The target was a MarR family winged helix-turn-helix transcriptional regulator from an unclassified Paenibacillus, possibly a single domain of it.

Target sequence: MAKEMGQVFSSSVKTSCTKLEILCHIHSRTEMNQLELQTLLGVDAAAVTRHLRDLKEQQLIFSRKNENDKRNIIVALTPQGESELTELTRRKELFLDKMTRDFSDEELKVMTSFIARISSNLK

Starting nanobody (VHH), numbered sequentially rather than by an antibody scheme: QVQLQESGGGLVQAGGSLRLSCAASGNTYSIVIMGWYRQAPGKEREFVAGILRDGDTGYADSVKGRFTISRDNAKNTVYLQMNSLKPEDTAVYYCAVVNRSRSNPYESNAYWGQGTQVTVSS

Co-folded model of the target and the binder:
Amino acid sequence: MAKEMGQVFSSSVKTSCTKLEILCHIHSRTEMNQLELQTLLGVDAAAVTRHLRDLKEQQLIFSRKNENDKRNIIVALTPQGESELTELTRRKELFLDKMTRDFSDEELKVMTSFIARISSNLK
Amino acid sequence: QVQLQESGGGLVQAGGSLRLSCAASGNTYSIVIMGWYRQAPGKEREFVAGILRDGDTGYADSVKGRFTISRDNAKNTVYLQMNSLKPEDTAVYYCAVVNRSRSNPYESNAYWGQGTQVTVSS
Repeated sequence: MAKEMGQVFSSSVKTSCTKLEILCHIHSRTEMNQLELQTLLGVDAAAVTRHLRDLKEQQLIFSRKNENDKRNIIVALTPQGESELTELTRRKELFLDKMTRDFSDEELKVMTSFIARISSNLK
Repeated sequence: QVQLQESGGGLVQAGGSLRLSCAASGNTYSIVIMGWYRQAPGKEREFVAGILRDGDTGYADSVKGRFTISRDNAKNTVYLQMNSLKPEDTAVYYCAVVNRSRSNPYESNAYWGQGTQVTVSS
């Protein structure tokens, strides 16, 4: 189920959940360093570096080295990155609408509480 | 509701310099990011340089060391100083800015200029 939902998300939204999450975090803070992203995403430095390289190649972010710590990279969205985030967010909302159609508000609340309980048990 | 006006393009010999300007007008006090892109004929538009409100900058590898971006926040104007120009720098250069809503922090819009032609002859 999770793998299938990830595949449908990627085909519908035209990006992965992880890459969209990265863009959203950078957008909310205007700029971020790579260490902050590792913490927020709960992933290792190599994974963050790979994702940031891909986003830079797509011209969605730009970066600089921190002058006080040249090992630490600071990233921000380009104007193209902001435009793409807006479109990707619209597609995400359509995907979420499709996924939750035919559910009542009460059914969604119960499902959310079940997922939260599962998540809590795995901590 | 941001309008952008680029200027400073033209024809220059290889090794020469040009300075592009882009003035933003309209609802401009929430501009957080300004930048430059370029597009050569038959190629995809590519990022050149960006600058944040606090002055932090970033550059494409192809222009680093040769181009300098700067901004005047009081005039809402961004500049691109282009030195040591090469024929491969020939393109239409576009100014872009990001304006964020103060009433809805999850909303932002990117605005694009009409472009200015830069031609570098060999």

All structures and effects described here were predicted by computation, not measured.

The first candidate changed the binder's leucine 52 to phenylalanine, in CDR2, and the modelled interaction became much weaker. Leu52 had rested against the target's Glu31, Phe62 and Ala76, whereas the mutant could not be placed on the target with confidence. A larger, rigid ring may not have fitted the space that leucine filled.

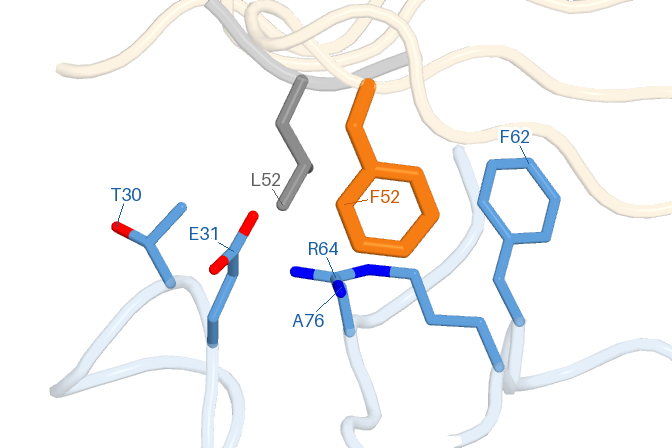
Leucine 52 to phenylalanine near the target's Glu31, Phe62 and Ala76, with the old side chain in gray, the new one in orange and target residues in blue. Throughout, dashed lines are the polar contacts of just the one model drawn; a bond that most other predictions lack is treated as absent in the text.

Mutating alanine 96 to lysine, in CDR3, also left the modelled interaction far weaker. The alanine's methyl group had lain against the target's Pro79, and with lysine no reliable arrangement of the complex emerged. A long, charged side chain was probably hard to accommodate at this close, nonpolar contact.

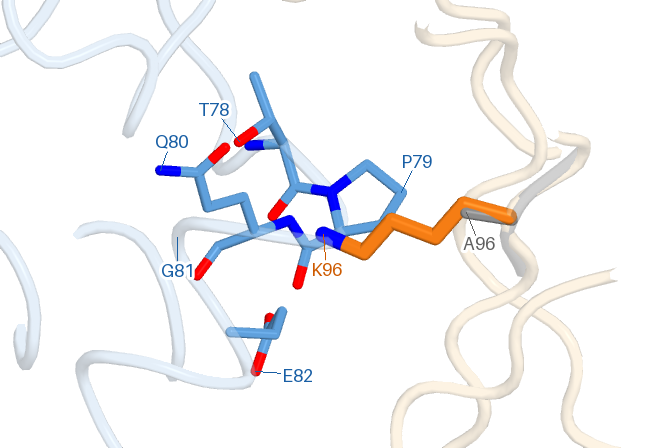
Alanine 96 to lysine, overlaid on the earlier complex, near the target's Thr78, Pro79 and Gln80.

With glycine 50 changed to aspartate, in CDR2, the modelled interaction weakened sharply. Gly50 had only grazed the target's Phe62, and the mutant's position on the target was uncertain. Aspartate would have added bulk and a group that needs water or hydrogen-bond partners beside an aromatic ring, a likely mismatch.

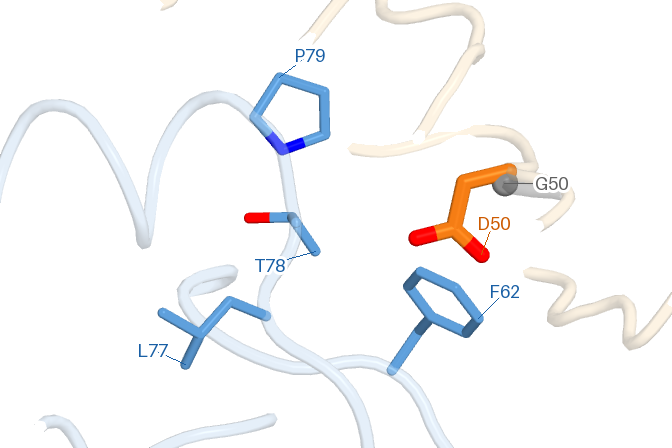
Glycine 50 to aspartate, overlaid on the earlier complex, near the target's Phe62, Leu77 and Pro79.

Changing threonine 57 to alanine, also in CDR2, made the modelled interaction stronger, and this candidate became the running best. Thr57 had made only marginal contact with the target's Phe62, Ser63 and Arg64, and alanine stayed just within reach of Phe62 and Arg64. No new contact appeared that would explain the gain.

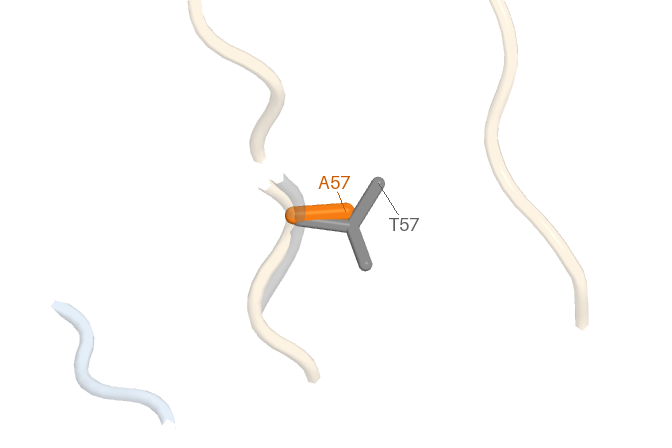
Threonine 57 to alanine, with no target residue close enough to be drawn.

The next candidate changed the neighboring glycine 58 to tyrosine, and its modelled interaction was much weaker than that of the running best. Glycine had merely brushed the target's Phe62 and Ser63. Tyrosine lay against both, reached Arg64 and Ala76, and formed hydrogen bonds with Glu31 and Arg64. Elsewhere the binder's Asp56 came against the like-charged Glu31, Phe47 lost its side-chain contacts with the target's Gln59 and Thr78, and Leu52 came away from Phe62. The ring seemed to have made room for itself at the expense of the existing fit.

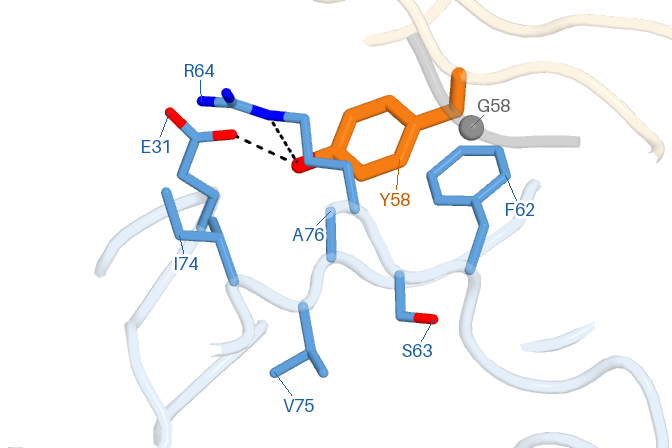
Glycine 58 to tyrosine among the target's Glu31, Phe62, Ser63, Arg64 and Ala76.

Mutating aspartate 56 to serine, in CDR2, strengthened the modelled interaction, and the mutation joined Ala57 in the running best. Asp56 had formed a salt bridge with the target's Arg64, but it had also sat near the negatively charged Glu31. Serine stayed against Arg64 and made a hydrogen bond to it. Relief from the repulsion plausibly outweighed the lost salt bridge, making a neutral polar group the better partner for this patch of mixed charge.

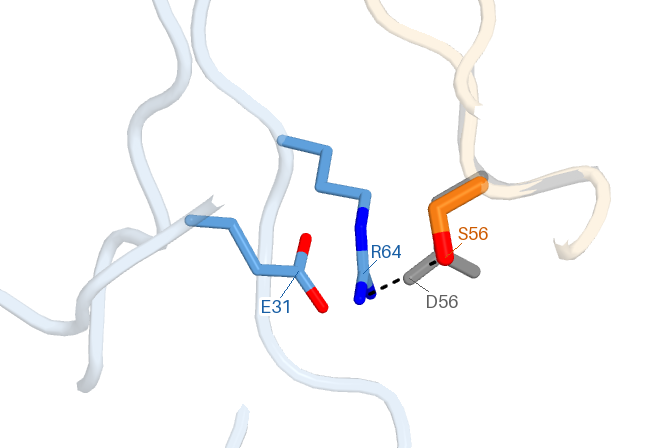
Aspartate 56 to serine beside the target's Glu31 and Arg64.

Changing tyrosine 106 to leucine, in CDR3, left the modelled interaction about the same, and the mutation was not kept. Tyr106 had leaned on the target's Ser28, while leucine found no consistent partner. A hydrogen bond from the binder's Arg100 to the target's His27 also disappeared. Neither contact appeared to be essential.

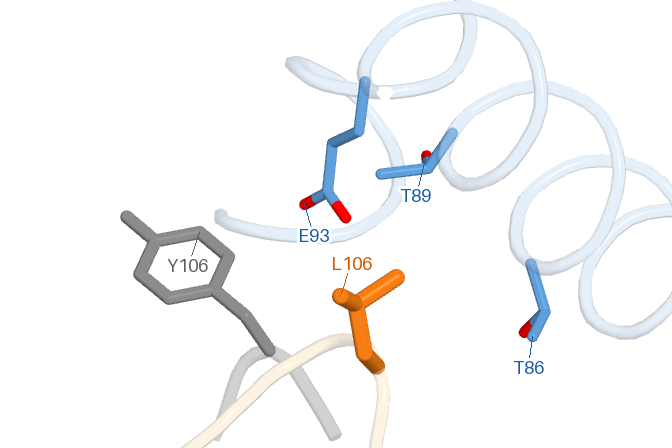
Tyrosine 106 to leucine, with the earlier binder overlaid on the new complex, near the target's Thr86, Thr89 and Glu93.

A candidate changing tyrosine 106 to asparagine likewise made no real difference to the modelled interaction, and the running best stood. The contact with the target's Ser28 gave way to a faint one with His27. Since a nonpolar and a polar replacement were both tolerated, the tyrosine ring probably contributed little.

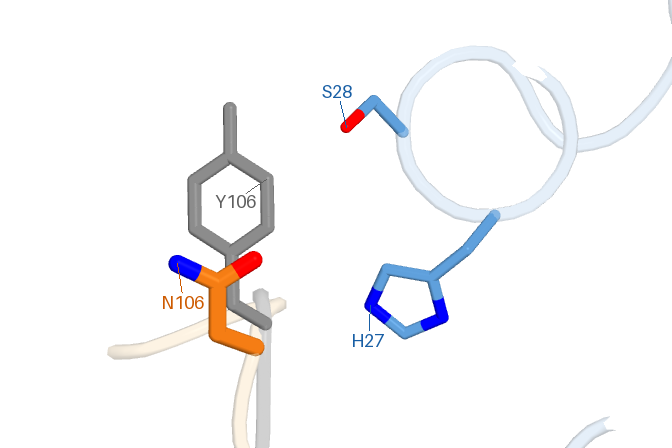
Tyrosine 106 to asparagine near the target's His27 and Ser28.

When glycine 50 was mutated to alanine, the modelled interaction held roughly steady, so glycine stayed. The added methyl group turned a glancing contact with the target's Phe62 into a closer one. However, the binder's Ala110 and Trp112 lost contact with the target's Pro79 and Gln80 respectively, and the binder's Lys64 came near the like-charged target Lys56. There was apparently room for a methyl group where aspartate had not been tolerated, but no net benefit.

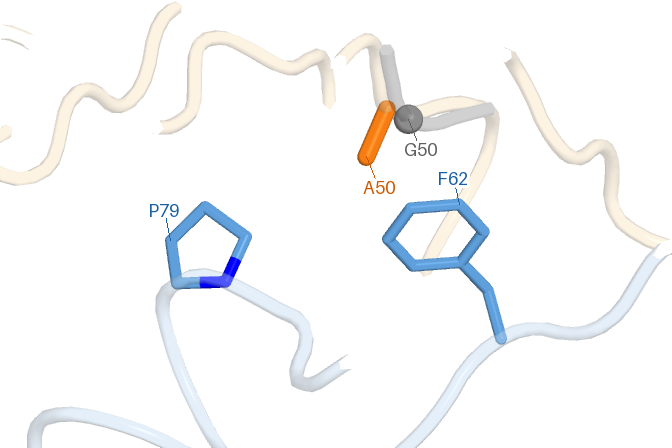
Glycine 50 to alanine beside the target's Phe62 and Pro79.

Changing arginine 100 to tyrosine, in CDR3, weakened the modelled interaction. Arg100 had lain against the target's His27, made hydrogen bonds to its side chain and backbone, and formed a salt bridge with Glu82. Tyrosine preserved only the surface contact with His27, and the binder's Lys64 again approached the target's Lys56. Losing the positive charge and the hydrogen bonds together was the likely cost.

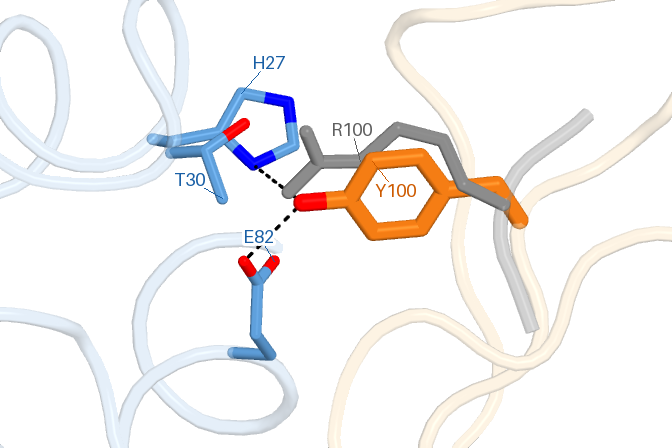
Arginine 100 to tyrosine near the target's His27, Thr30 and Glu82.

The mutation of serine 108 to glutamate, further along CDR3, gave a weaker modelled interaction too. Serine had made a hydrogen bond to the target's Glu82, whereas glutamate touched and bonded to Ser83 instead. The binder's Tyr106 gained a contact with the target's Thr89, but Arg45 lost its backbone hydrogen bond to the target's Gln59, and Leu52 left the target's Thr30. An acidic side chain was probably a poor neighbor for Glu82, and the scattered changes suggested that the binder had shifted.

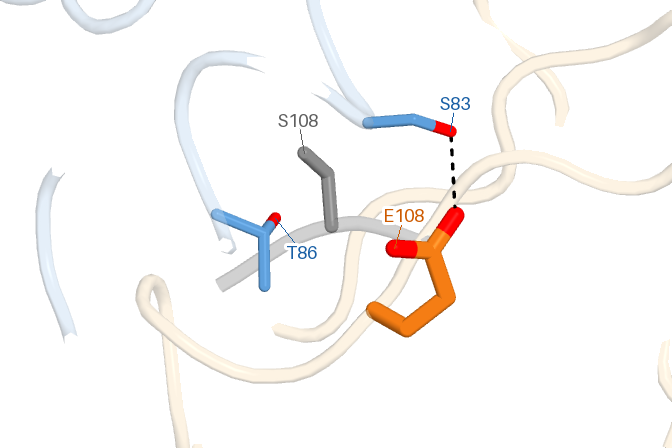
Serine 108 to glutamate, with the earlier binder overlaid on the new complex, near the target's Ser83 and Thr86.

In CDR1, changing isoleucine 33 to leucine made the modelled interaction weaker. Ile33 had rested on the target's Pro79. Leucine kept that contact and added Phe62 and Thr78, while the binder's Ala110 lost its own contact with Pro79. The two side chains are the same size but branch at different points, so a change of shape may have disturbed the fit around the proline.

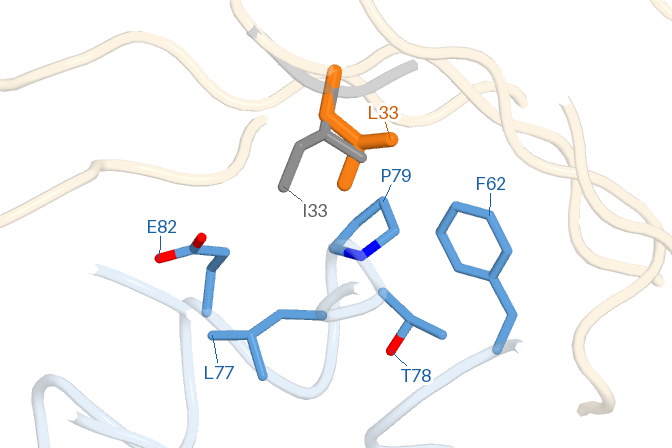
Isoleucine 33 to leucine among the target's Phe62, Thr78 and Pro79.

A candidate mutating alanine 110 to valine, in CDR3, produced a stronger modelled interaction and became the running best, with Ser56 and Ala57 retained. Alanine had touched only the target's Pro79, while valine also reached Glu82 and Ser83 in the adjoining helix. Its two extra methyl groups probably filled spare room along that surface, enough to offset a lost contact between the binder's Trp112 and the target's Gln80.

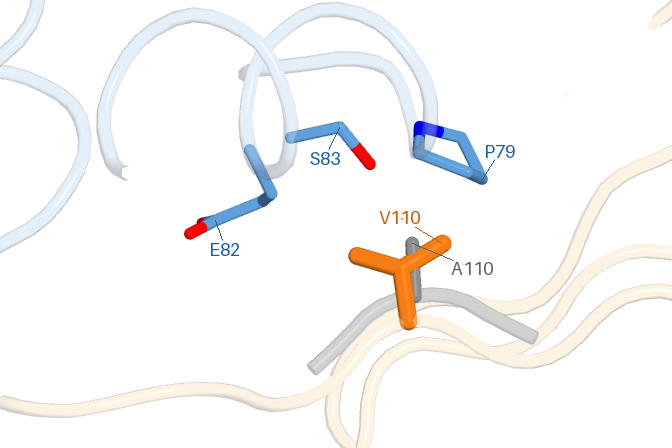
Alanine 110 to valine against the target's Pro79, Glu82 and Ser83.

Changing glycine 58 to methionine greatly weakened the modelled interaction. Where glycine had skimmed the target's Phe62 and Ser63, methionine pressed against Phe62, Arg64 and Ala76. In the binder's CDR3, a backbone hydrogen bond to the target's His27 passed from Tyr106 to Pro105. A flexible chain and an aromatic ring had now both added contacts here at a heavy predicted cost, suggesting that the site needed glycine's small size or its backbone freedom.

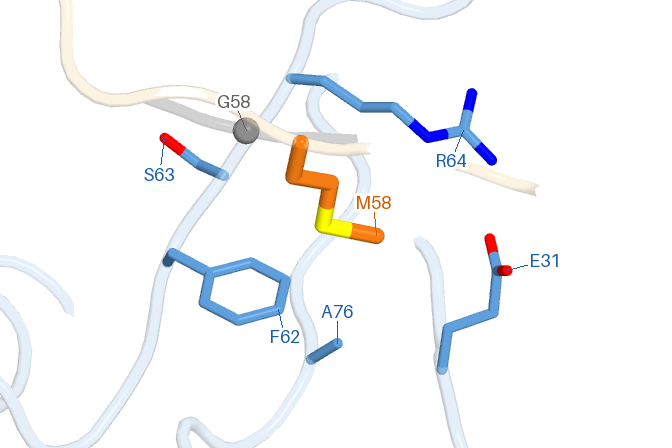
Glycine 58 to methionine near the target's Phe62, Arg64 and Ala76.

The mutation of tyrosine 106 to leucine was tried again, now alongside Val110, and the modelled interaction was essentially unchanged, so it was not carried forward. In this setting both residues made a backbone hydrogen bond to the target's His27, and with leucine the binder's Arg100 also came against His27. A bond made through the backbone needs no particular side chain, which fitted the tolerance seen at this position.

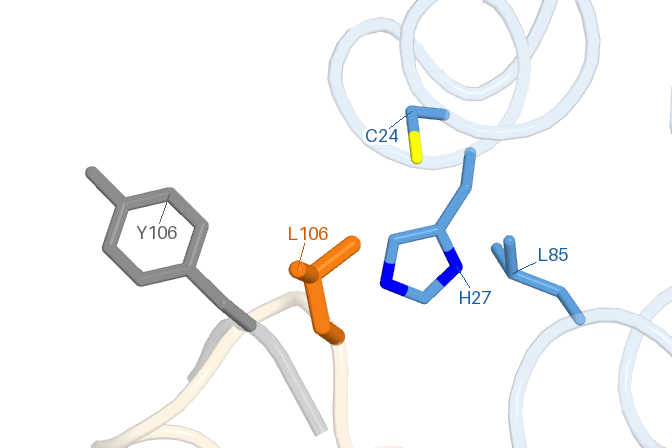
Tyrosine 106 to leucine near the target's Cys24, His27 and Leu85.

Mutating serine 101 to proline, in CDR3, neither strengthened nor weakened the modelled interaction appreciably, and serine was retained. Neither residue kept a lasting contact with the target. The loop seemed to accept proline's backbone constraint without gaining from it.

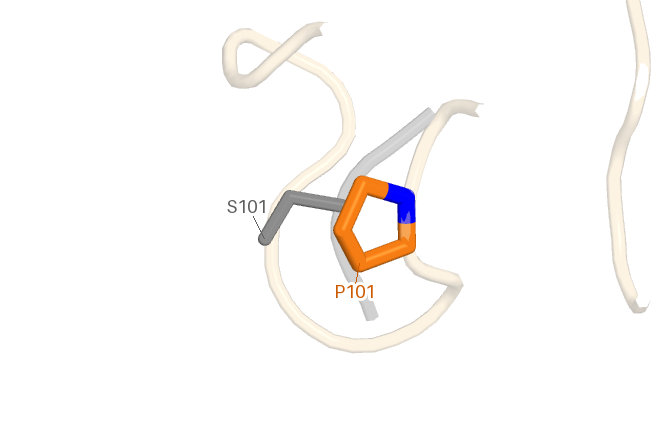
Serine 101 to proline, with no target residue close enough to be drawn.

With glycine 50 changed to asparagine, the modelled interaction became far weaker. Glycine had sat just within reach of the target's Phe62, and the mutant could not be positioned reliably. Asparagine resembles aspartate but is neutral, so charge alone was unlikely to explain the earlier loss. Given that alanine was tolerated, size, polarity or both were the probable obstacle.

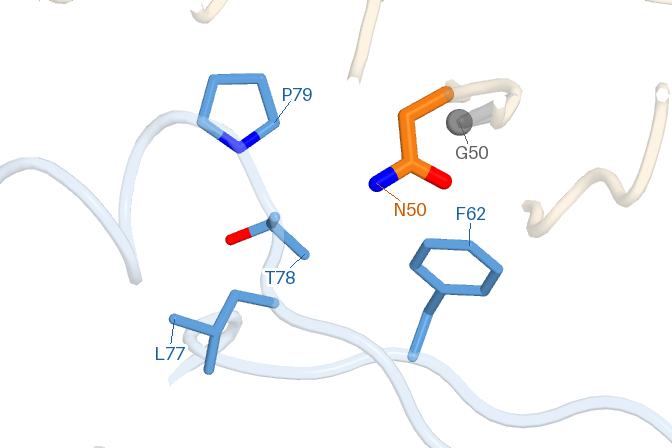
Glycine 50 to asparagine near the target's Phe62, Leu77 and Pro79.

Changing isoleucine 33 to threonine left the modelled interaction much as it was, and isoleucine stayed. In the running best, Ile33 touched the target's Pro79 and Glu82. Threonine kept only Pro79, while the binder's Arg100 gained a contact with the target's His27. Threonine and isoleucine both branch at the beta carbon and leucine does not, hinting that shape mattered more here than hydrophobicity.

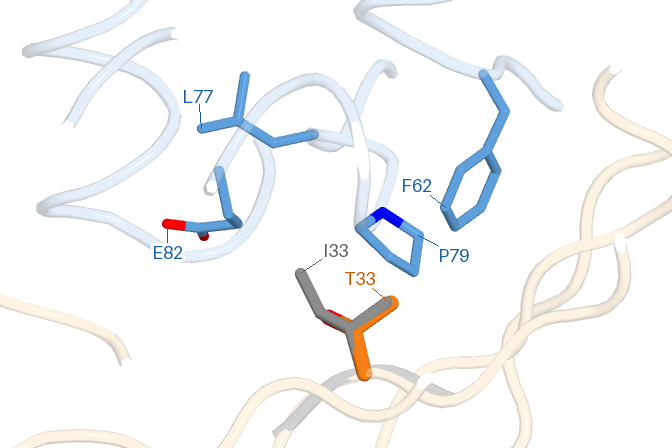
Isoleucine 33 to threonine near the target's Pro79 and Glu82.

The best design overall carried three mutations: aspartate 56 to serine, threonine 57 to alanine and alanine 110 to valine. Its modelled interaction was much stronger than that of the starting nanobody, although its interface was predicted with only moderate confidence.

Best design: QVQLQESGGGLVQAGGSLRLSCAASGNTYSIVIMGWYRQAPGKEREFVAGILRDGSAGYADSVKGRFTISRDNAKNTVYLQMNSLKPEDTAVYYCAVVNRSRSNPYESNVYWGQGTQVTVSS

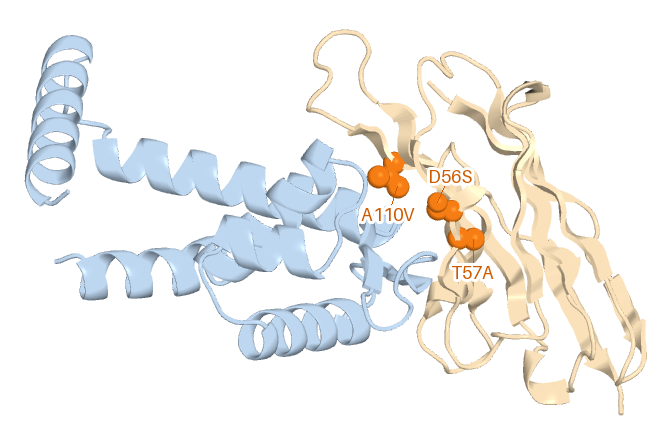
The whole final complex, with the target in pale blue, the binder in pale orange and the side chains that differ from the start as orange spheres.

The predictions favored a close, largely nonpolar fit around the target's Pro79 and Phe62. The binder's Ile33, Ala96, Val98 and Val110 surrounded Pro79, with valine preferred to alanine at 110 and beta-branched residues to leucine at 33. The binder's Phe47 and Leu52 covered Phe62. In the framework, Tyr37 made hydrogen bonds to the target's Thr78 and the backbone of Gln80, while Arg45 and Phe47 made backbone hydrogen bonds to the target's Gln59. These three framework residues were never mutated, so their importance was inferred from contacts alone.

Around that core, the predictions favored neutral serine at binder position 56, facing the target's Arg64 and Glu31, and alanine at 57. Near the target's His27 and Glu82, they preferred arginine to tyrosine at 100 and serine to glutamate at 108, although neither residue was a steady contact in the best design. Binder positions 101 and 106 tolerated the replacements tried. Two like-charge pairings remained untested, the binder's Asp54 with the target's Glu31 and the binder's Lys64 with the target's Lys56.

Above all, the predictions argued against crowding the binder's tight positions: phenylalanine at 52, lysine at 96, aspartate or asparagine at 50, and bulky replacements for glycine at 58, even when they added contacts with the target.